# Nanobody swaps against a Ramlibacter tautomerase family protein

The target is a tautomerase family protein from Ramlibacter, and its sequence here may be one domain of the full protein.

Target sequence: MPYVRIELPPVVSKEAAHRIGDAVHEAMVETIAVPPDDKFQLITQHPAGAIVCTPEYLGVKHTERALFIQIFLAPGRTLQQKRALYAMVARDVARAADVSPSDVLISLVETLRENWSFGDGIAHYTL

The binder is a nanobody of 122 residues, numbered sequentially rather than by an antibody scheme.

Starting sequence: EVQLQASGGGLVQAGGSLRLSCAASGSTSDISSMAWYRQSPGKERELVAKSVFGLTIYADSVKGRFTISNDAAKNTVDLQMNSLKPEDTAVYYCNARVRRVTPRDYTRRHVWGQGTQVTVSS

Folding the sequences together gives this model.
């Protein structure tokens, strides 16, 4: 069950933030087999100066409109699924945020099943 | 607006092959995935194969026999059907999932092509 953090620059409106959250979730449903009802998101809009992104990395140019998406998920997805996830998220989030796809930065954090608790202090994925 | 044109169906003997083709036109930049579905008489329409940003997904009943391929330059998706069985007899439908995403709007819909008959004789 994935858990998502979405870190947005100040230029992204609260209305667009909801569209971005929906875009990320739909991409996860379509590319990495997340159940449609398994939506867990933290969306944070940061003040100016709080997001620091290098102007260029690995041939990709970034602007002050850069945003970061971190997706926590159990292991087992393929490289092909991950590549499709990155491509779909970048296209749809860029459109929802009105930014370049180059300003959409993504990191996946694979987290062992024993490292999840969904409340009540229980390790739910070990039951 | 997206329109889909499907072609390539017909009659073939068991063990034979067919290739279906689907061409998309219109607002093709809004397409997020293309797929082939099929429907046999008295049954519900079922997914056969899907392509989403380079990822391919197949129904268990066709894995290893069917191959979906995408030509982004032509906006086409093809279904190569090998080792055909009588159970593969159905009307095959091309489908596109269209998603329009802007800062103010998020809409999605399915667009369907006309069905094409595939008949596999024993």
């Amino acid at each position: 069950m994935p858990y998502v953090r979405i870190e947005l620059p100040p230029v992204v409106s609260k209305e667009a933030a909801h569209r971005i959250g929906d875009a990320v979730h739909e991409a996860m449903v379509e590319t990495i087999a997340v159940p449609p009802d398994d939506k867990f998101q933290l969306i944070t809009q940061h003040p100016a100066g709080a997001i620091v992104c290098t102007p260029e990395y690995l041939g990709v140019k970034h602007t002050e409109r850069a945003l970061f998406i971190q997706i926590f998920l159990a292991p087992g997805r393929t490289l092909q699924q991950k590549r499709a996830l990155y491509a779909m998220v970048a296209r749809d989030v860029a459109r929802a945020a009105d930014v370049s796809p180059s300003d959409v930065l993504i990191s996946l954090v694979e987290t062992l099943r024993e490292n999840w608790s969904f409340g009540d202090g229980i390790a739910h994925y070990t039951l | 607006e997206v329109q889909l044109q499907a072609s390539g169906g017909g009659l073939v003997q068991a063990g034979g092959s067919l290739r279906l083709s689907c061409a998309a036109s219109g607002s093709t930049s809004d397409i997020s995935s293309m797929a082939w579905y099929r429907q046999s008489p008295g049954k519900e329409r079922e997914l056969v194969a899907k392509s989403v940003f380079g990822l391919t997904i197949y129904a268990d009943s066709v894995k290893g026999r069917f191959t979906i391929s995408n030509d982004a330059a032509k906006n086409t998706v093809d279904l190569q059907m090998n080792s055909l069985k009588p159970e593969d007899t159905a009307v095959y439908y091309c489908n596109a999932r269209v998603r329009r995403v802007t800062p103010r709007d998020y809409t999605r819909r399915h667009v369907w092509g006309q069905g094409t008959q595939v008949t596999v004789s024993s």

The site is mostly helical. It combines charged target residues, including Glu26, Glu30, Arg91 and Arg95, with a nonpolar patch of Ala84, Ala87 and Met88. The nanobody reaches it with all three binding loops, CDR1, CDR2 and CDR3.

All structures and effects here come from computer prediction, so real binding may differ. Each mutant is compared with the baseline, the best design up to that point.

## H110D

What happens when the binder's His110, in CDR3, becomes aspartate?

Result: H110D is predicted to be beneficial. Neither residue keeps a lasting contact with the target, so the contacts do not explain the gain. This mutant becomes the baseline.

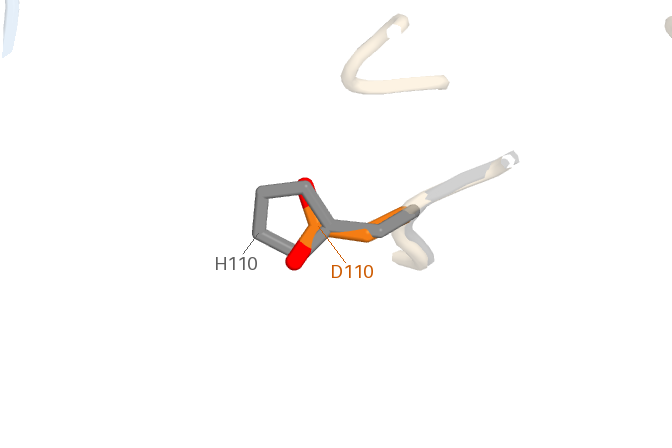
H110D, with the old side chain gray and the new one orange; target residues, blue in these close-ups, are too distant to appear here. The close-ups each come from a single predicted structure, whose polar contacts are dashed; the text goes by what most predictions agree on, which may be fewer bonds.

## G54K

How does lysine fare in place of the binder's Gly54, in CDR2?

Result: G54K is predicted to weaken binding greatly. Gly54 has no persistent target contact, and lysine only grazes the target's Gln80. Glycine may permit a backbone turn that positions its neighbors, Phe53 and Leu55.

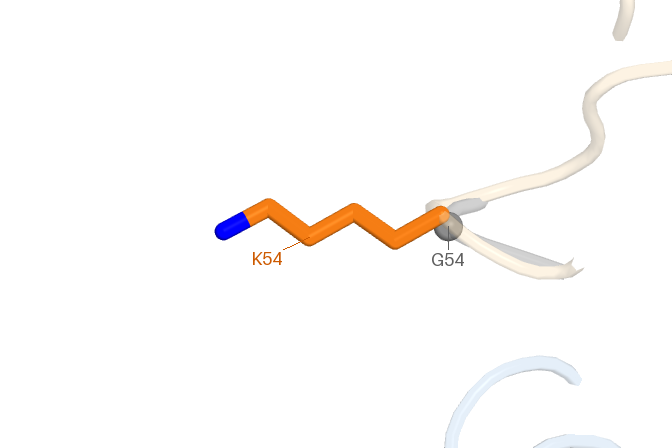
G54K, with no target residue near enough to draw.

## R104H

What does histidine do at the binder's Arg104, in CDR3?

Result: R104H is predicted to be neutral and is not kept. Both residues hydrogen-bond to the target's Arg19 through their backbone, which may explain the tolerance. Elsewhere, the binder's Gly54 gains a backbone hydrogen bond to the target's Gln80, while Leu55 loses contact with the target's Ala84.

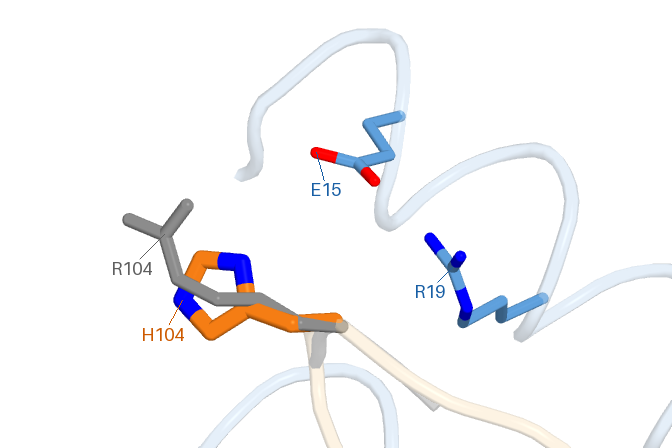
R104H with the target's Glu15 and Arg19.

## D105P

What if the binder's Asp105, in CDR3, becomes proline?

Result: D105P comes out behind in the prediction. A faint contact with the target's Arg19 disappears. The binder's Ser32 and Arg99 gain contacts, but Arg97 loses its salt bridge to the target's Glu26, and Val101 and Pro103 part from the target's Asp92 and Asp98, respectively. Proline's constrained backbone may reshape the loop.

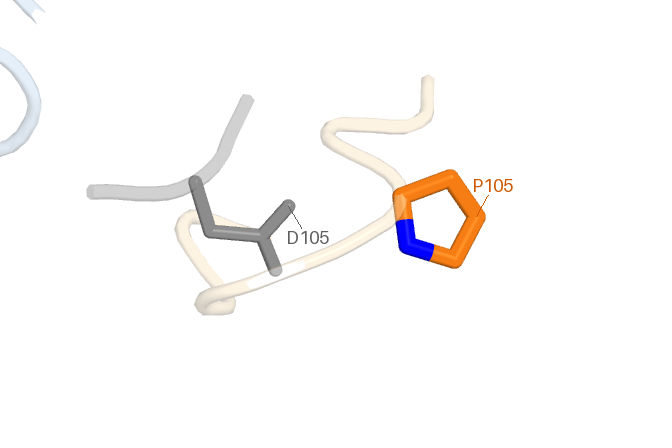
D105P, with the old binder laid onto the new pose and no target residue near enough to draw.

## T102N

How does asparagine compare with the binder's Thr102, in CDR3?

Result: T102N is disfavored by the calculation. Both residues just skim the target's Arg19, Arg95 and Ala96, and the binder's Ser32 even gains a hydrogen bond to the target's Arg91. These contacts leave the setback unexplained.

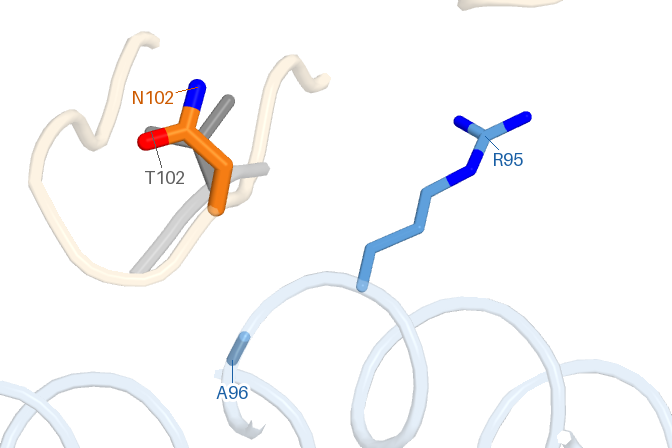
T102N with the target's Arg95 and Ala96.

## Y106H

What follows from swapping the binder's Tyr106, in CDR3, for histidine?

Result: Y106H is predicted to be harmless, but offers no gain and is not kept. Tyrosine rests against the target's Arg19 and Asp22, while the smaller ring retains only Asp22. The binder's Leu55 and Pro103 also lose contact with the target's Ala84 and Asp98, respectively, suggesting that these contacts are dispensable.

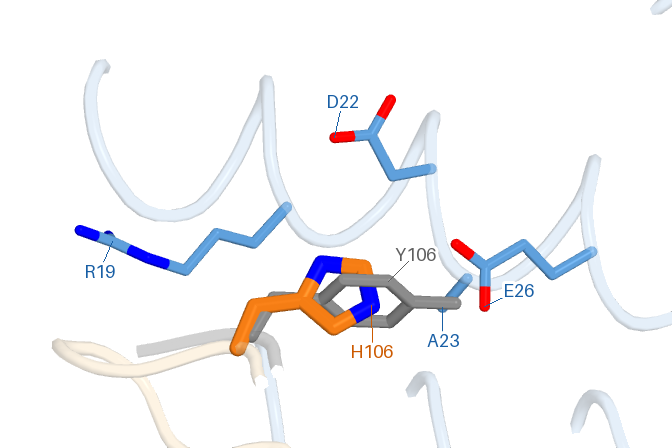
Y106H with the target's Arg19, Asp22, Ala23 and Glu26.

## D30G

What is the effect of glycine at the binder's Asp30, in CDR1?

Result: D30G is predicted to weaken binding. Aspartate forms a salt bridge with the target's Arg95, whereas glycine only brushes Arg91 and Arg95. The binder's Arg97 also trades its salt bridge to the target's Glu26 for contact with Glu30. Lost charge pairing is a likely cause.

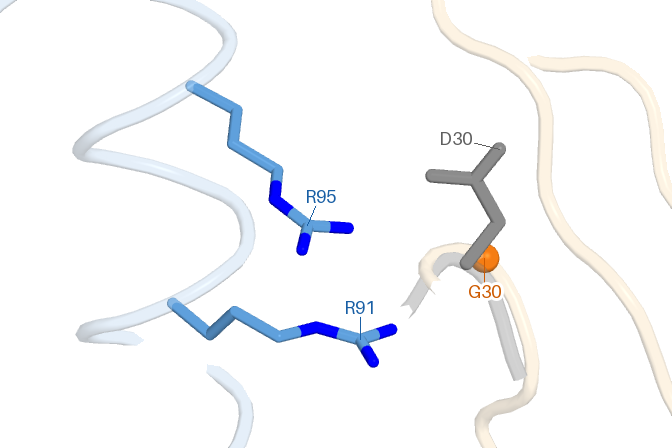
D30G with the target's Arg91 and Arg95.

## I31P

How does the design respond to proline at the binder's Ile31, in CDR1?

Result: I31P is predicted to be deleterious. The backbone hydrogen bond from Ile31 to the target's Arg91 fades to a glancing contact. The binder's Ser29 loses its backbone bonds to the target's Arg91 and Arg95, and Val101 leaves the target's Asp92. Proline probably bends CDR1 away from the shape these bonds require.

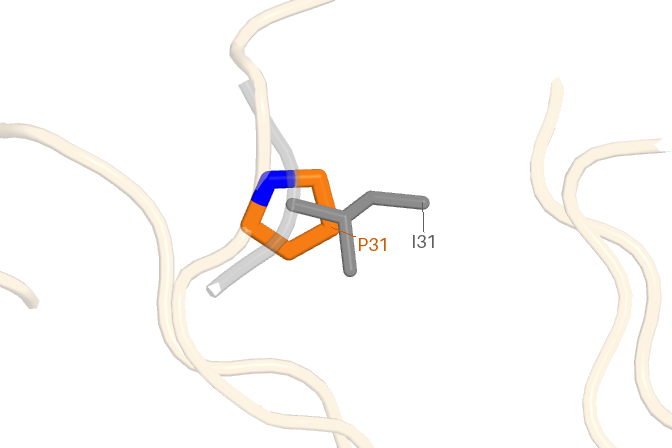
I31P, with no target residue near enough to draw.

## L55V

What happens when the binder's Leu55, in CDR2, becomes valine?

Result: L55V is strongly disfavored by the calculation. Leucine nestles against the target's Thr31, Gln80, Gln81 and Ala84. With valine, the prediction cannot place the binder reliably, so the new contacts are unknown. The shorter side chain, branched next to the backbone, may fail to fill this spot.

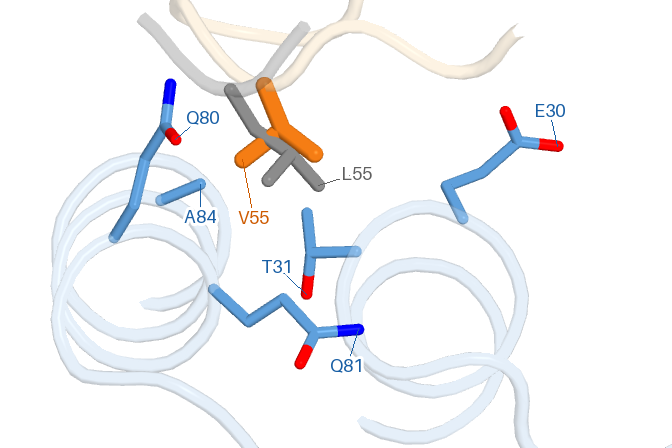
L55V with the target's Glu30, Thr31, Gln80, Gln81 and Ala84.

## R99T

What does threonine do in place of the binder's Arg99, in CDR3?

Result: R99T is predicted to strengthen binding greatly. Arginine lies against the target's Met88 and forms a salt bridge with Glu26, while threonine makes only light contact with Arg91, Asp92 and Arg95. The binder's Arg104 gains contact with the target's Glu15, and Pro103 loses the target's Asp98.

These contacts alone do not explain the gain. The binder's Arg97 and Arg108 already pair with the target's Glu26, so removing another bulky positive side chain may relieve crowding and repulsion. The baseline now carries H110D and R99T.

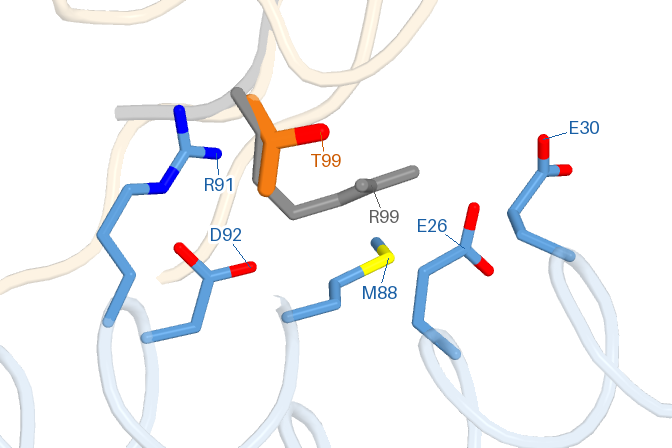
R99T with the target's Glu26, Glu30, Met88, Arg91 and Asp92.

## F53M

How does methionine compare with the binder's Phe53, in CDR2?

Result: F53M comes out far behind in the prediction. Both side chains contact the target's Ala84, Ala87, Met88 and Arg91. The binder's Tyr106 gains contact with the target's Arg19, but Ser29 loses its backbone bond to the target's Arg91, and Arg104 leaves the target's Glu15. A flexible chain may support this interface less well than a broad, rigid ring.

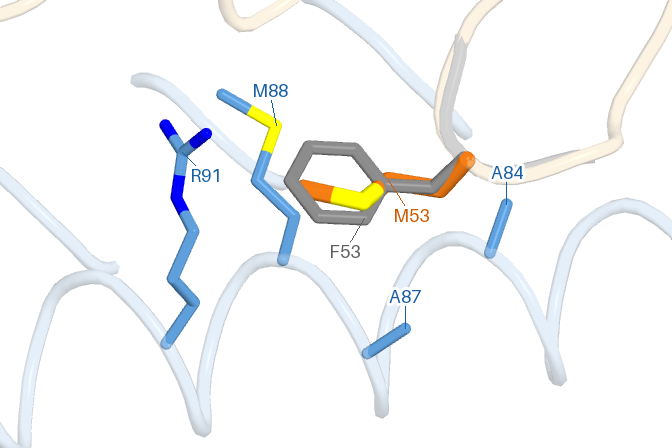
F53M with the target's Ala84, Ala87, Met88 and Arg91.

## S32F

What if the binder's Ser32, in CDR1, becomes phenylalanine?

Result: S32F is predicted to be harmful. Serine sits at the fringe of the target's Met88 and Arg91, while the ring presses against Glu30 and Met88. The added contact may come at the price of crowding and of covering a charged group.

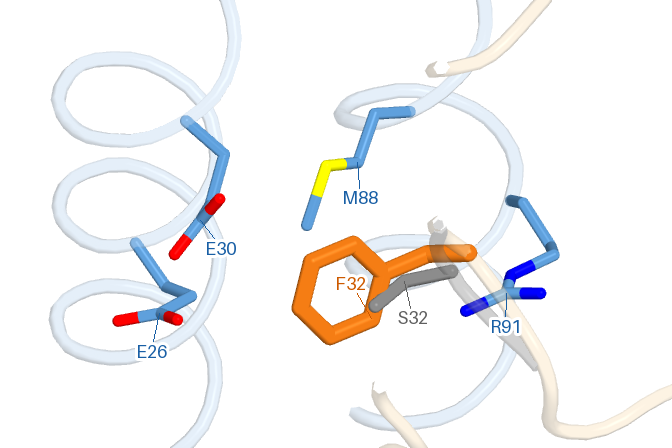
S32F with the target's Glu26, Glu30, Met88 and Arg91.

## V101P

What is the effect of proline at the binder's Val101, in CDR3?

Result: V101P is disfavored by the calculation. Valine fits against the target's Asp92, Arg95 and Ala96, and proline keeps Asp92 and Ala96 but drops Arg95. Its ring may match the shape of this surface less closely.

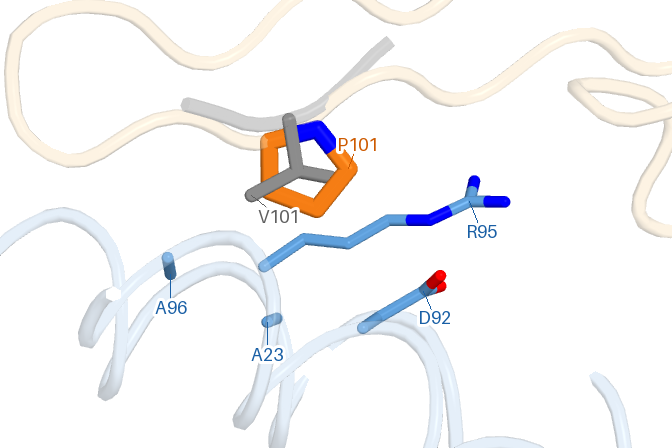
V101P with the target's Ala23, Asp92, Arg95 and Ala96.

## F53V

How does valine fare at the binder's Phe53?

Result: F53V is predicted to weaken binding sharply. Valine retains the target's Ala84 and Met88 but no longer reaches Ala87 or Arg91. In CDR1, Ser29 loses its backbone bonds to the target's Arg91 and Arg95, and Asp30 loses its salt bridge. The binder's Pro103 and Tyr106 gain contacts with the target's Arg19. Together with F53M, this suggests that the ring both covers the nonpolar patch and steadies the CDR1 contacts.

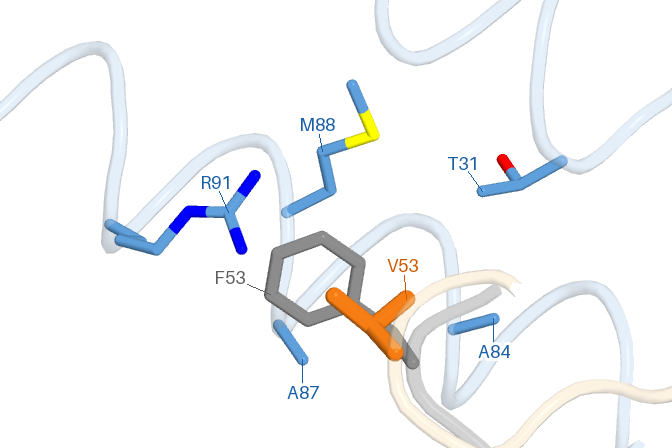
F53V with the target's Thr31, Ala84, Ala87, Met88 and Arg91.

## S32Y

What does tyrosine do at the binder's Ser32?

Result: S32Y is predicted to be highly deleterious. In place of serine's light contacts, tyrosine leans on the target's Glu30 and Met88 and hydrogen-bonds to Glu26 and Glu30. The binder's Arg97 loses its salt bridge to the target's Glu26. Both rings tried here seem too bulky, and tyrosine's hydroxyl may also compete with Arg97.

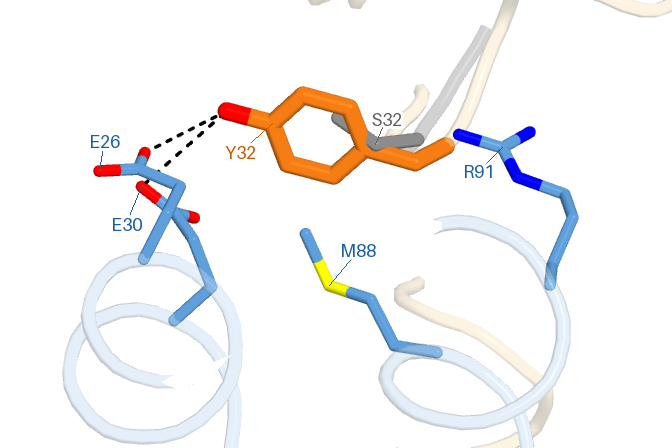
S32Y with the target's Glu26, Glu30, Met88 and Arg91.

## P103Y

What follows from swapping the binder's Pro103, in CDR3, for tyrosine?

Result: P103Y comes out behind in the prediction. Proline only skirts the target, whereas tyrosine lies against its Ala16, Ala97 and Asp98 and makes backbone hydrogen bonds with Arg19 and Arg95. The binder's Ser32 and Tyr106 also gain contacts. However, Arg97 loses its salt bridge to the target's Glu30, and Arg104 leaves the target's Glu15. Proline may hold the loop in a shape worth more than the added contacts.

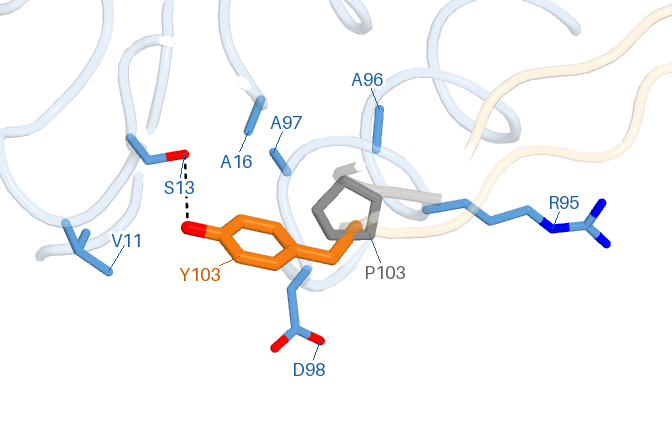
P103Y with the target's Val11, Ser13, Ala16, Arg95, Ala96, Ala97 and Asp98.

## V101L

How does leucine compare with the binder's Val101?

Result: V101L is predicted to weaken binding. Leucine keeps valine's contacts with the target's Asp92, Arg95 and Ala96 and adds Arg19. The binder's Ser32 and Pro103 gain hydrogen bonds, while Arg104 loses the target's Glu15. The contacts give no clear cause, though this swap and V101P both suggest that valine's compact shape fits best.

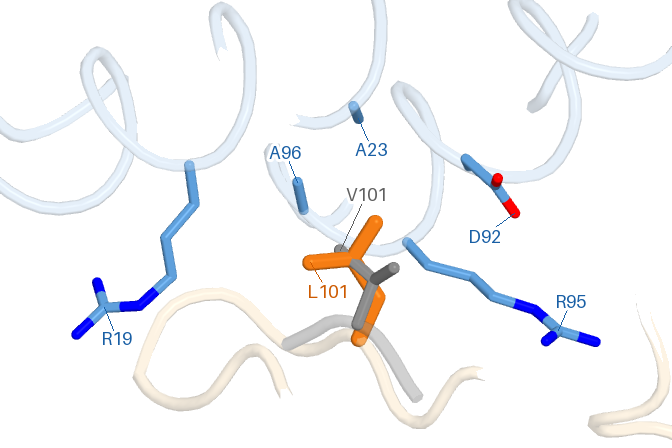
V101L with the target's Arg19, Ala23, Asp92, Arg95 and Ala96.

## R108K

What happens when the binder's Arg108, in CDR3, becomes lysine?

Result: R108K is predicted to be neutral and is not kept. Both side chains lie against the target's Glu26 and form a salt bridge with it, so a long, positive side chain appears to suffice.

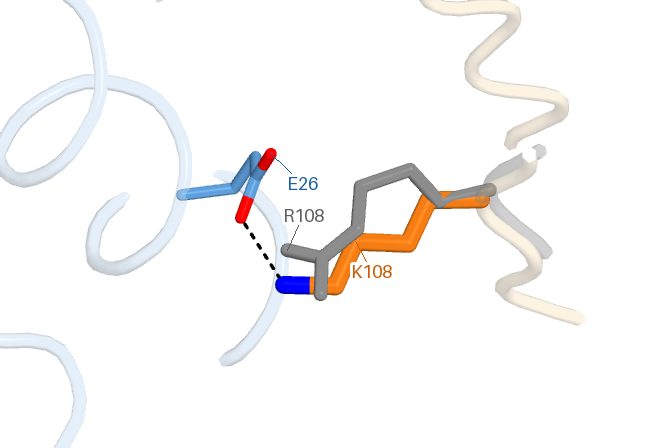
R108K with the target's Glu26.

## The final design

The best design carries H110D and R99T. It comes out far ahead of the start in the prediction, and its interface is modelled with confidence.

Final sequence: EVQLQASGGGLVQAGGSLRLSCAASGSTSDISSMAWYRQSPGKERELVAKSVFGLTIYADSVKGRFTISNDAAKNTVDLQMNSLKPEDTAVYYCNARVTRVTPRDYTRRDVWGQGTQVTVSS

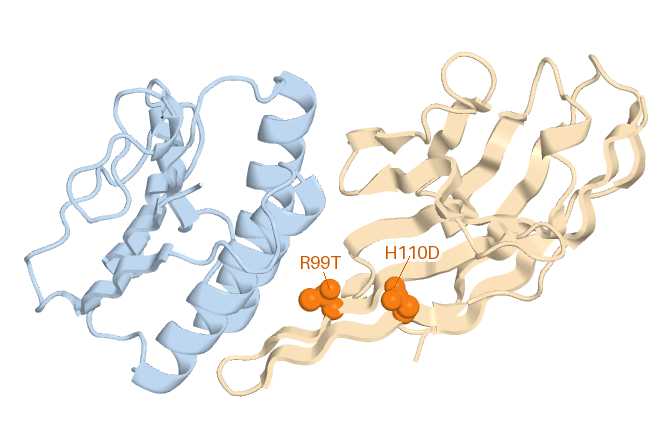
The final complex, with the target pale blue, the binder pale orange and the side chains that differ from the start as orange spheres.

## What this target wants from a binder

The predictions favor a CDR2 with an aromatic ring at 53 over the target's Ala84, Ala87, Met88 and Arg91, glycine at 54, and leucine at 55 against the target's Thr31, Gln80 and Gln81. Every swap tried here carries a large predicted cost.

In CDR1, they favor an acidic residue at 30 for the target's Arg95, a backbone at 29 and 31 that can hydrogen-bond to the target's Arg91, and a small side chain at 32.

The target's Glu26 and Glu30 are met by the binder's Lys50, Arg97 and Arg108, with lysine serving equally at 108. Elsewhere in CDR3, the predictions favor threonine over arginine at 99, valine at 101, threonine at 102, proline at 103 and aspartate at 110. Positions 104 and 106 tolerate histidine.

The calculations argue against proline at 31, 101 or 105, aromatic rings at 32, and extra bulk at 101 or 103. Added contacts alone are a poor guide on this surface, since several mutants gain them and still fall behind in the prediction.